The target is an ArnR1-like winged helix-turn-helix domain-containing protein from Myxococcia, and the sequence shown may be only one domain of it. Winged helix-turn-helix folds are best known for binding DNA. The binder is an antibody Fv, a heavy and a light variable domain. Structures and rankings here are all computed, and no binding has been measured.

Target sequence: MAASVDDQTARKGILKQLARNAGSVHIRELHEFSTLRFSRGHQEFSALMEGLVADGLVLYDGQVFHLTEEGQAACGGMLM

Starting Fv, heavy then light chain: VH: EVQLVESGGGLIQPGGSLRLSCAASGLTISSAFMSWVRQAPGKGLEWVSVLLNARNTYYAGSVKGRFTISRDNSKNTLYLQMNSLRAEDTAVYYCARDRIVTGLDVWGQGTTVTVSS VL: DIQMTQSPSSLSASVGDRVTITCRASQSVYNLLNWYQQKPGKAPKLLIYAASNLQSGVPSRFSGSGSGTDFTLTISSLQPEDFATYYCQQGYNNPVYTFGPGTKVDIK

Co-folded model of the target and the binder:
């Protein structure tokens, strides 16, 4: 696997957006954010979020993404 | 390329137990969201359970407390443990990859469970 | 829970006809609505995701539209291989009952 700067930037941006919203963002709003900010389509968004969940940085309950303590730490404290 | 194969169905009496398996190839179960969907004879599709990660599972109300979804990453296999089976659990059971936003994009061919006395 | 309905429950049409199937959710699901095709004896197949996005490998005669509570699947020119049952499915609400009851399409 080759990690691109764009992928790392997208991951960090998603975590920052979650942190900015008190750790929770609905799937529609986060998907729209990813599309507008990073020009990512539906399939790419799915892969990105599944990776964040697999890494334990985000939890997904079927509607809402929640930032974990690990995800907060991964942001590097950029918000707040 | 991506393939899901269910097994473990059969005929069982009410109150019995079965474990269904879903062997995956071409995808890594530990990094995927996986669902079980069932279809009773002549009926529509009914979602049963989803595994989002090891700590995050959800169930339809009709099976909650009786069914348990799990996985074995070393075997790349998803499971559905079905306990206290009832006649209304009779169905074809499919496993499927459950993608965020883009739906159930890969399906197995199903395994049949028949619950009758 | 979000209840899904479909209309019609069944239809018959001729090859070449335009076919329209509707799906309604009891509350808004935004654009998180998927369509599946199921042929007799086969597993379902994803056709449309997120209301209007065609899944790879699906013929372009299939299209989807709608948002909120009302969604439509259209087959622009019905082919013999389109004989199947079509299900909508909301991808918004986690859990108990997420599929519509299905629409059976028979070819005359």
């Amino acid at each position: 696997m080759a990690a691109s700067v764009d992928d790392q930037t997208a991951r960090k941006g998603i975590l920052k957006q979650l942190a900015r919203n008190a750790g929770s963002v609905h799937i529609r709003e986060l998907h729209e954010f990813s599309t507008l900010r990073f020009s990512r389509g539906h399939q790419e968004f799915s892969a990105l979020m599944e990776g964040l969940v697999a890494d334990g940085l985000v939890l997904y309950d079927g509607q809402v993404f929640h930032l974990t303590e690990e995800g907060q730490a991964a942001c590097g404290g950029m918000l707040m | 390329e991506v393939q899901l194969v269910e097994s473990g169905g059969g005929l069982i009496q009410p109150g019995g137990s079965l474990r269904l398996s879903c062997a995956a190839s071409g995808l890594t179960i530990s990094s995927a969201f996986m669902s079980w969907v069932r279809q009773a004879p002549g009926k529509g599709l009914e979602w049963v359970s989803v595994l989002l990660n090891a700590r995050n599972t959800y169930y339809a109300g009709s099976v909650k407390g009786r069914f348990t979804i799990s996985r074995d990453n070393s075997k790349n296999t998803l499971y559905l443990q079905m306990n206290s089976l009832r006649a209304e659990d009779t169905a074809v059971y499919y496993c499927a990859r459950d993608r965020i936003v883009t739906g159930l994009d890969v399906w197995g061919q199903g395994t049949t469970v028949t619950v009758s006395s | 829970d979000i209840q899904m309905t479909q209309s019609p429950s069944s239809l018959s049409a001729s090859v070449g006809d335009r076919v329209t199937i509707t799906c309604r959710a009891s509350q808004s699901v935004y654009n998180l609505l998927n369509w599946y095709q199921q042929k007799p004896g086969k597993a379902p197949k994803l056709l449309i995701y997120a209301a209007s996005n065609l899944q790879s490998g699906v013929p372009s005669r299939f299209s989807g539209s709608g948002s909120g509570t009302d969604f439509t699947l259209t087959i622009s020119s019905l082919q013999p291989e389109d004989f199947a049952t079509y299900y909508c499915q909301q991808g918004y609400n986690n859990p108990v009952y997420t599929f519509g009851p299905g629409t059976k399409v028979d070819i005359k």

Residues are numbered sequentially along each chain shown, not by an antibody scheme. The target site combines helical residues (Ile27, Arg28, His42, Gln43, Phe45, Ser46, Glu50, Val53), strand residues (His26, Tyr60) and a loop (Asp61, Gly62, Gln63). It therefore offers greasy patches, polar groups and charges of both signs. In the starting model, the third heavy loop (CDR-H3) lies on the helices, the second (CDR-H2) reaches Tyr60 and Asp61, and the light chain covers the His26, His42 and Gln63 side. This starting Fv is the first current lead.

What happens when the design carries heavy p.Phe33Ile / light p.Tyr92Thr? Heavy Phe33, in CDR-H1, packs against target Glu50 and Val53. Light Tyr92, in CDR-L3, stacks on target His26 and hydrogen-bonds to it.

Result: The design is inferior by the score, and the current lead stays. Neither new side chain is placed confidently, so no new contacts can be read. Losing two aromatic rings at once may be the cause, but the pair doesn't show which loss matters.

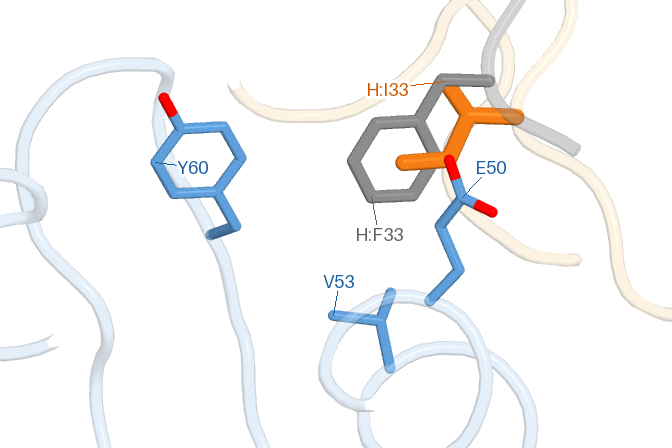
Heavy p.Phe33Ile beside target Glu50, Val53 and Tyr60, with the old side chain gray, the new one orange and the target's residues blue. Each close-up shows one of several predicted models, with close polar atoms joined by dashes; the description keeps to bonds found in a majority of the models.

How does the design with heavy p.Ser31Arg / heavy p.Asn56Trp compare? Heavy Ser31, in CDR-H1, has no steady target contact. Heavy Asn56, in CDR-H2, hydrogen-bonds to the backbone of target Tyr60.

Result: Computed binding goes up, and this design becomes the current lead. Arg31 now packs on target Ala54 and forms a salt bridge with Asp55, while Trp56 packs on Leu59 and Asp61. Pairing opposite charges at Asp55 is a likely benefit, though the two mutations aren't separated here.

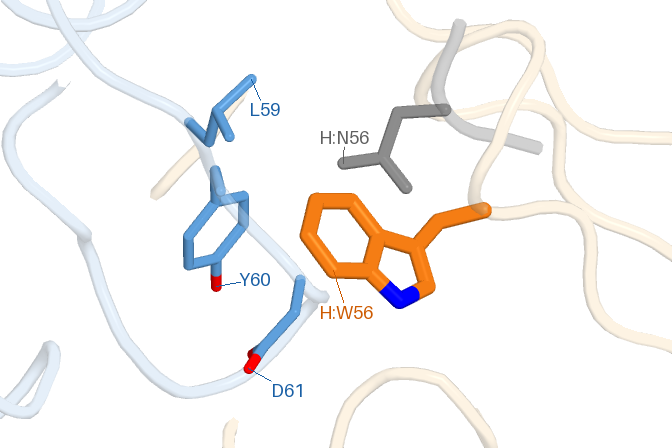
Heavy p.Asn56Trp beside target Leu59, Tyr60 and Asp61.

Can a neutral side chain stand in for heavy Arg99? The mutation is heavy p.Arg99Asn, in CDR-H3, where the arginine packs on target Glu50 and forms a salt bridge with it.

Result: The design scores far below the current lead, which is kept. Asn99 has no confident placement. Asparagine carries no charge, so it can't replace the salt bridge, which probably accounts for much of the loss.

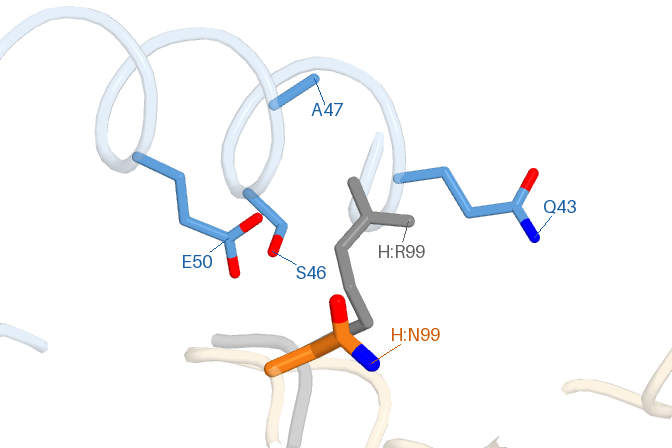
Heavy p.Arg99Asn beside target Gln43, Ser46, Ala47 and Glu50.

What do heavy p.Tyr58Phe / light p.Tyr30Asp do together? Heavy Tyr58, in CDR-H2, hydrogen-bonds to the backbone of target Asp61. Light Tyr30, in CDR-L1, packs on target Arg28 and Glu32 and hydrogen-bonds to His31.

Result: The design comes out behind in the prediction, so the current lead is unchanged. Phe58 still packs on Asp61 but has no hydroxyl for the hydrogen bond. Asp30 gains a salt bridge with Arg28 but loses its contacts with His31 and Glu32. The new salt bridge evidently doesn't make up for the combined losses, and the share of each mutation is unknown.

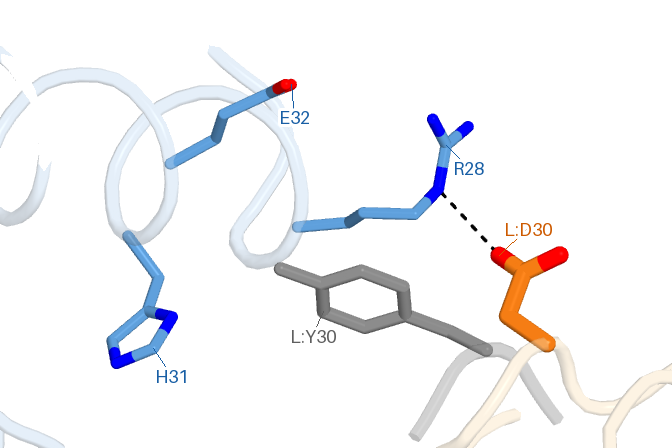
Light p.Tyr30Asp beside target Arg28, His31 and Glu32.

Does the charge on heavy Arg55 matter? The mutation is heavy p.Arg55Ile, in CDR-H2, where the arginine makes only marginal contact with target Leu59.

Result: The score is essentially level with the current lead, and the mutation isn't carried forward. Ile55 has no steady target contact, and neighboring Trp56 no longer packs on Leu59. A residue that contributes so little contact probably has little to lose.

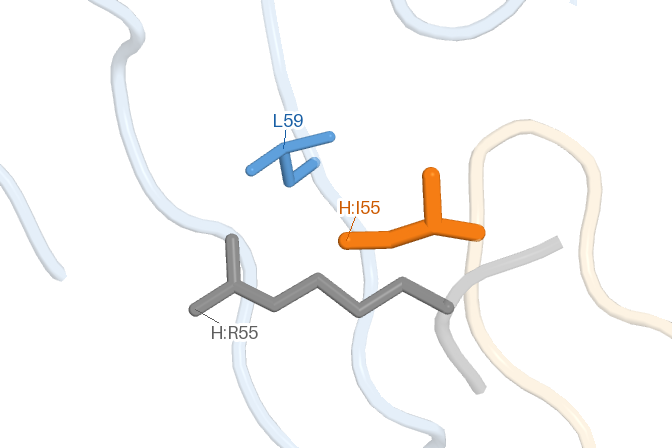
Heavy p.Arg55Ile beside target Leu59.

What does a longer polar side chain do at heavy 102? The mutation is heavy p.Thr102Gln, in CDR-H3. The threonine packs on target His42 and Gln43 and hydrogen-bonds to Ser46.

Result: Predicted binding is about the same, and the current lead keeps its threonine. Gln102 still packs on Gln43 and hydrogen-bonds to Ser46, and it now packs on Ser46 as well, but it leaves His42. One polar side chain seems to do roughly the work of the other.

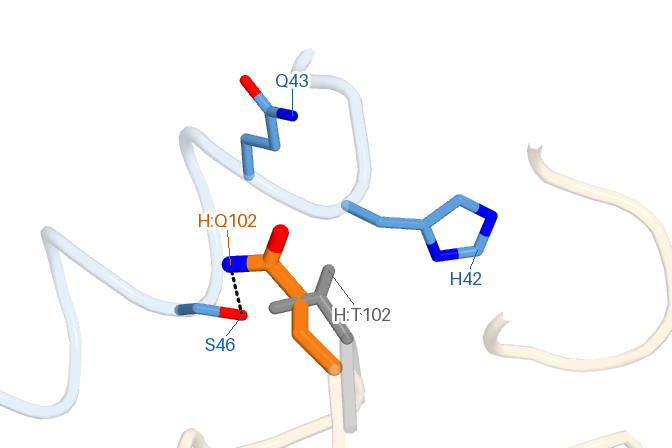
Heavy p.Thr102Gln beside target His42, Gln43 and Ser46.

How does the site respond to an acid at light 94? The mutation is light p.Asn94Asp, in CDR-L3. The asparagine packs on target Gly62, and its backbone hydrogen-bonds to Gln63.

Result: The mutation is predicted to impair binding, and the current lead stands. Asp94 keeps only a marginal touch on Gln63, without the packing or the backbone hydrogen bond. A negative charge near the target's own Asp61 may be unwelcome.

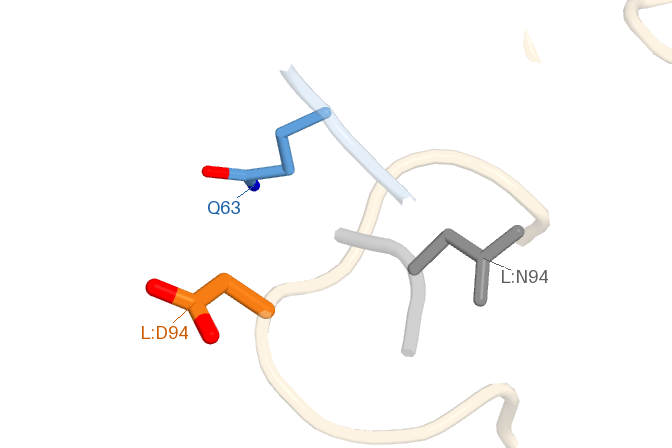
Light p.Asn94Asp beside target Gln63, with the old binder laid onto the new pose.

What if heavy 102 becomes nonpolar? The mutation is heavy p.Thr102Val. In the current lead, Thr102 still packs on target His42 and Gln43 and hydrogen-bonds to Ser46.

Result: The design scores above its parent and becomes the current lead. Val102 itself packs only on Gln43, having given up the hydrogen bond. Elsewhere, heavy Arg99 and light Gln55 each gain a hydrogen bond to Gln43, and heavy Arg55 packs on Leu59. The residue's own contacts don't explain the gain; these changes around it may contribute.

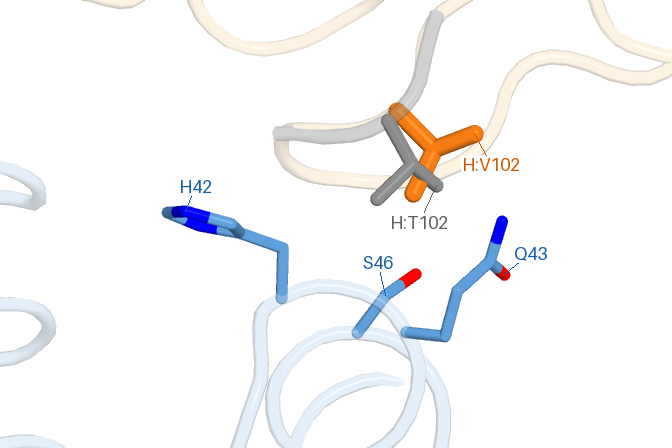
Heavy p.Thr102Val beside target His42, Gln43 and Ser46.

What follows from light p.Tyr49Trp / light p.Asn94Ser? Light Tyr49, a framework residue, packs on target His42 and Gln43. Light Asn94 packs on Gly62 and hydrogen-bonds through its backbone to Gln63.

Result: Computed binding goes down by a large margin, and the current lead is retained. Neither replacement has a confident placement, so the contacts can't say why. The larger tryptophan might fit poorly, but the two mutations can't be told apart.

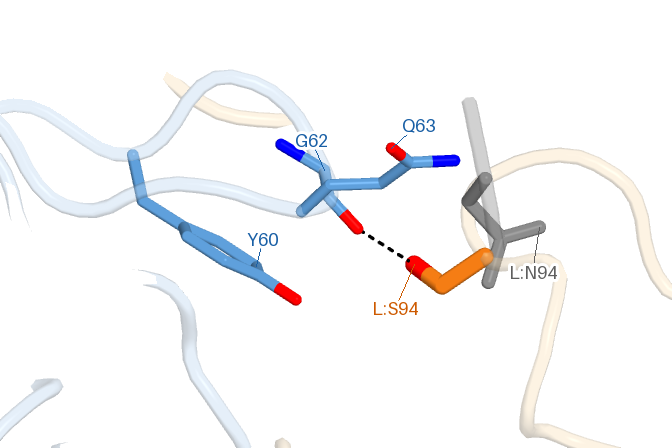
Light p.Asn94Ser beside target Tyr60, Gly62 and Gln63.

How does rearranging CDR-H2 with heavy p.Leu52Tyr / heavy p.Trp56Asn turn out? Leu52 packs on target Asp61, while Trp56 packs on Leu59, Tyr60 and Asp61. The second mutation restores the starting residue.

Result: The design is superior by the score and is the new current lead. Tyr52 packs on Tyr60, Asp61 and Gly62, and Asn56 regains its hydrogen bond to the backbone of Tyr60. An aromatic ring at 52 may take over packing that Trp56 supplied, though the pair leaves the credit shared.

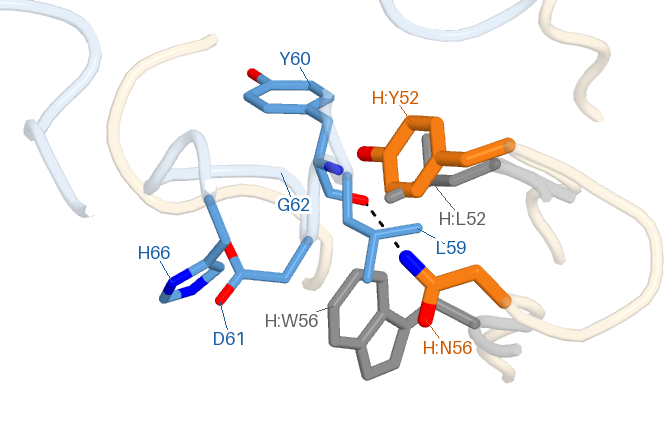
Heavy p.Leu52Tyr and heavy p.Trp56Asn beside target Leu59, Tyr60, Asp61, Gly62 and His66.

Does heavy p.Arg99Asn fare differently in this new setting? Arg99 now hydrogen-bonds to both the side chain and the backbone of target Gln43, besides packing on Glu50 and forming a salt bridge with it.

Result: The design falls far behind in the prediction, and the arginine stays in the current lead. Asn99 only grazes Glu50. As before, the missing positive charge opposite Glu50 is the likeliest reason.

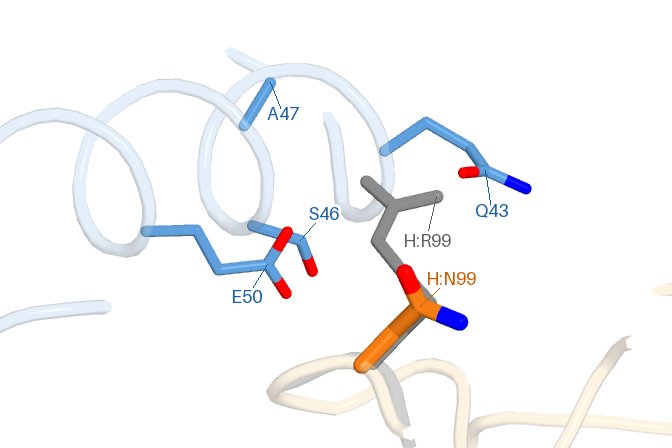
Heavy p.Arg99Asn beside target Gln43, Ser46, Ala47 and Glu50.

What happens with heavy p.Arg31Val / light p.Tyr30Gln? Heavy Arg31 packs on target Ala54 and forms a salt bridge with Asp55. Light Tyr30 packs on Arg28 and hydrogen-bonds to Glu32.

Result: Binding is predicted to be much impaired, and the current lead is unchanged. Val31 still packs on Ala54 but can't pair with Asp55, and Gln30 has only a slight contact with Arg28. Both losses may count, and this design alone can't weigh them.

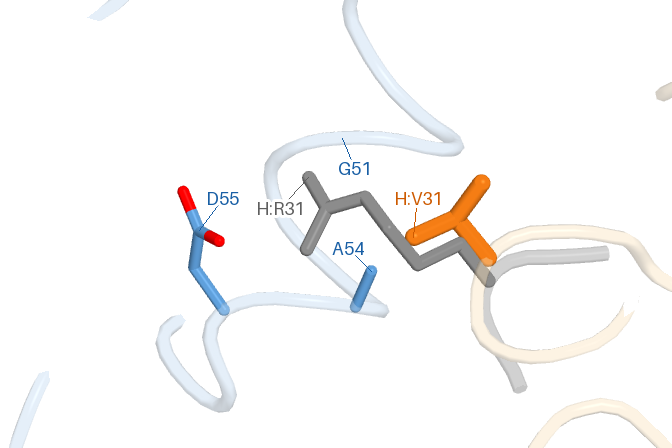
Heavy p.Arg31Val beside target Gly51, Ala54 and Asp55.

Can more greasy surface help, through heavy p.Asn53Phe / heavy p.Asp98Leu? Asn53, in CDR-H2, makes marginal contact with target Val53 and Leu59. Asp98, in CDR-H3, does the same with Glu50.

Result: The design is inferior by the score, so the current lead holds. Phe53 does pack on Val53 and Ala54, while Leu98 still only grazes Glu50, and heavy Ile100 stops packing on Phe45. The added packing doesn't explain the lower ranking, and neither mutation can be singled out.

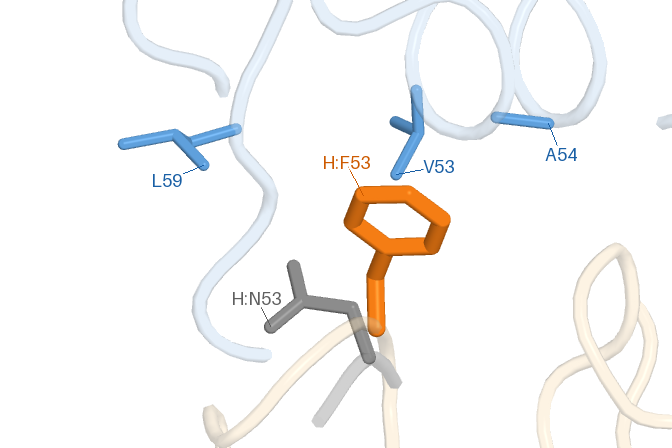
Heavy p.Asn53Phe beside target Val53, Ala54 and Leu59.

Is a polar but uncharged residue enough at heavy 31? The mutation is heavy p.Arg31Gln, tried alone; the arginine packs on target Ala54 and forms a salt bridge with Asp55.

Result: The design scores below the current lead, which keeps Arg31. Gln31 has no steady target contact. Glutamine is polar but neutral, so the loss of charge pairing with Asp55 is the probable reason.

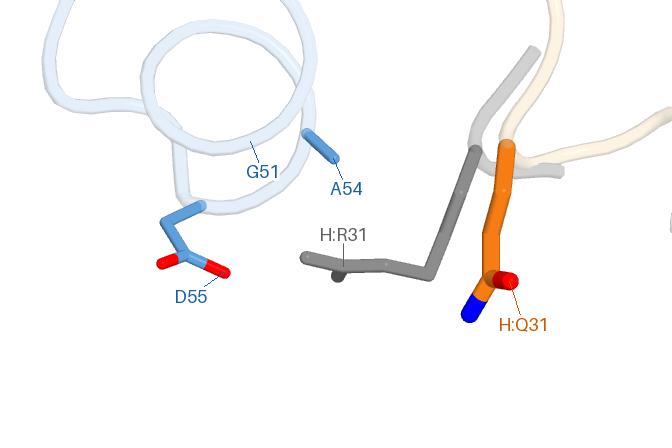
Heavy p.Arg31Gln beside target Gly51, Ala54 and Asp55.

What if heavy Ile100 is cut back, as p.Ile100Ala? This CDR-H3 residue packs on target Phe45, Ser46, Met49, Glu50, Tyr60 and Phe65, and its backbone hydrogen-bonds to Ser46 and Glu50.

Result: The design comes out ahead in the prediction and becomes the current lead. Ala100 packs only on Tyr60 but keeps its backbone hydrogen bond to Ser46. Nearby, heavy Val101 gains packing on Ile27, Asn53 on Val53 and Arg99 on Ser46. Fewer contacts at 100 don't explain a gain; perhaps the smaller side chain lets its neighbors settle better.

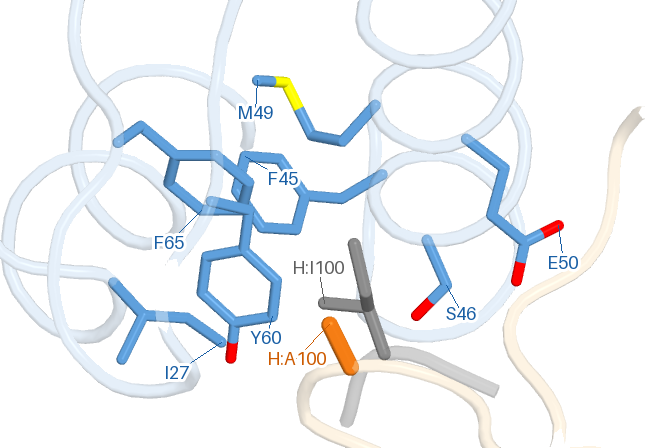
Heavy p.Ile100Ala beside target Ile27, Phe45, Ser46, Met49, Glu50, Tyr60 and Phe65.

This last design is the overall best, and it ranks far above the starting Fv in the prediction. Relative to the start, it carries heavy p.Ser31Arg / p.Leu52Tyr / p.Ile100Ala / p.Thr102Val.

Final Fv, heavy then light chain: VH: EVQLVESGGGLIQPGGSLRLSCAASGLTISRAFMSWVRQAPGKGLEWVSVLYNARNTYYAGSVKGRFTISRDNSKNTLYLQMNSLRAEDTAVYYCARDRAVVGLDVWGQGTTVTVSS VL: DIQMTQSPSSLSASVGDRVTITCRASQSVYNLLNWYQQKPGKAPKLLIYAASNLQSGVPSRFSGSGSGTDFTLTISSLQPEDFATYYCQQGYNNPVYTFGPGTKVDIK

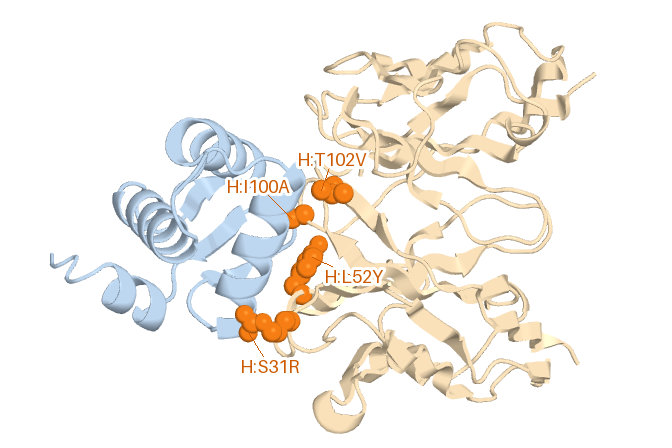
The whole final complex, with the target pale blue, the binder pale orange and the side chains that differ from the start shown as orange spheres.

What, then, does this target want from a binder? The predictions favor positive charge at two heavy-chain positions: Arg99 opposite target Glu50, where asparagine ranks far lower in two backgrounds, and Arg31 opposite Asp55, where glutamine alone also ranks lower. At heavy 102, small, nonpolar valine is preferred to threonine, while glutamine merely matches threonine. At heavy 100, alanine is preferred to the bulkier isoleucine.

Around Tyr60 and Asp61, the favored combination is Tyr52 with Asn56, tested only as a pair. On the light chain, Asn94 is best left alone: aspartate ranks lower by itself, and serine does so alongside another mutation. Keeping the aromatic residues at heavy 33 and 58 and light 30, 49 and 92 looks prudent, but each was changed only together with another residue, so that advice is tentative. Heavy 55 appears tolerant. The main things to avoid are neutralizing either arginine, placing an acid at light 94, and assuming that more contacts must mean a better predicted binder.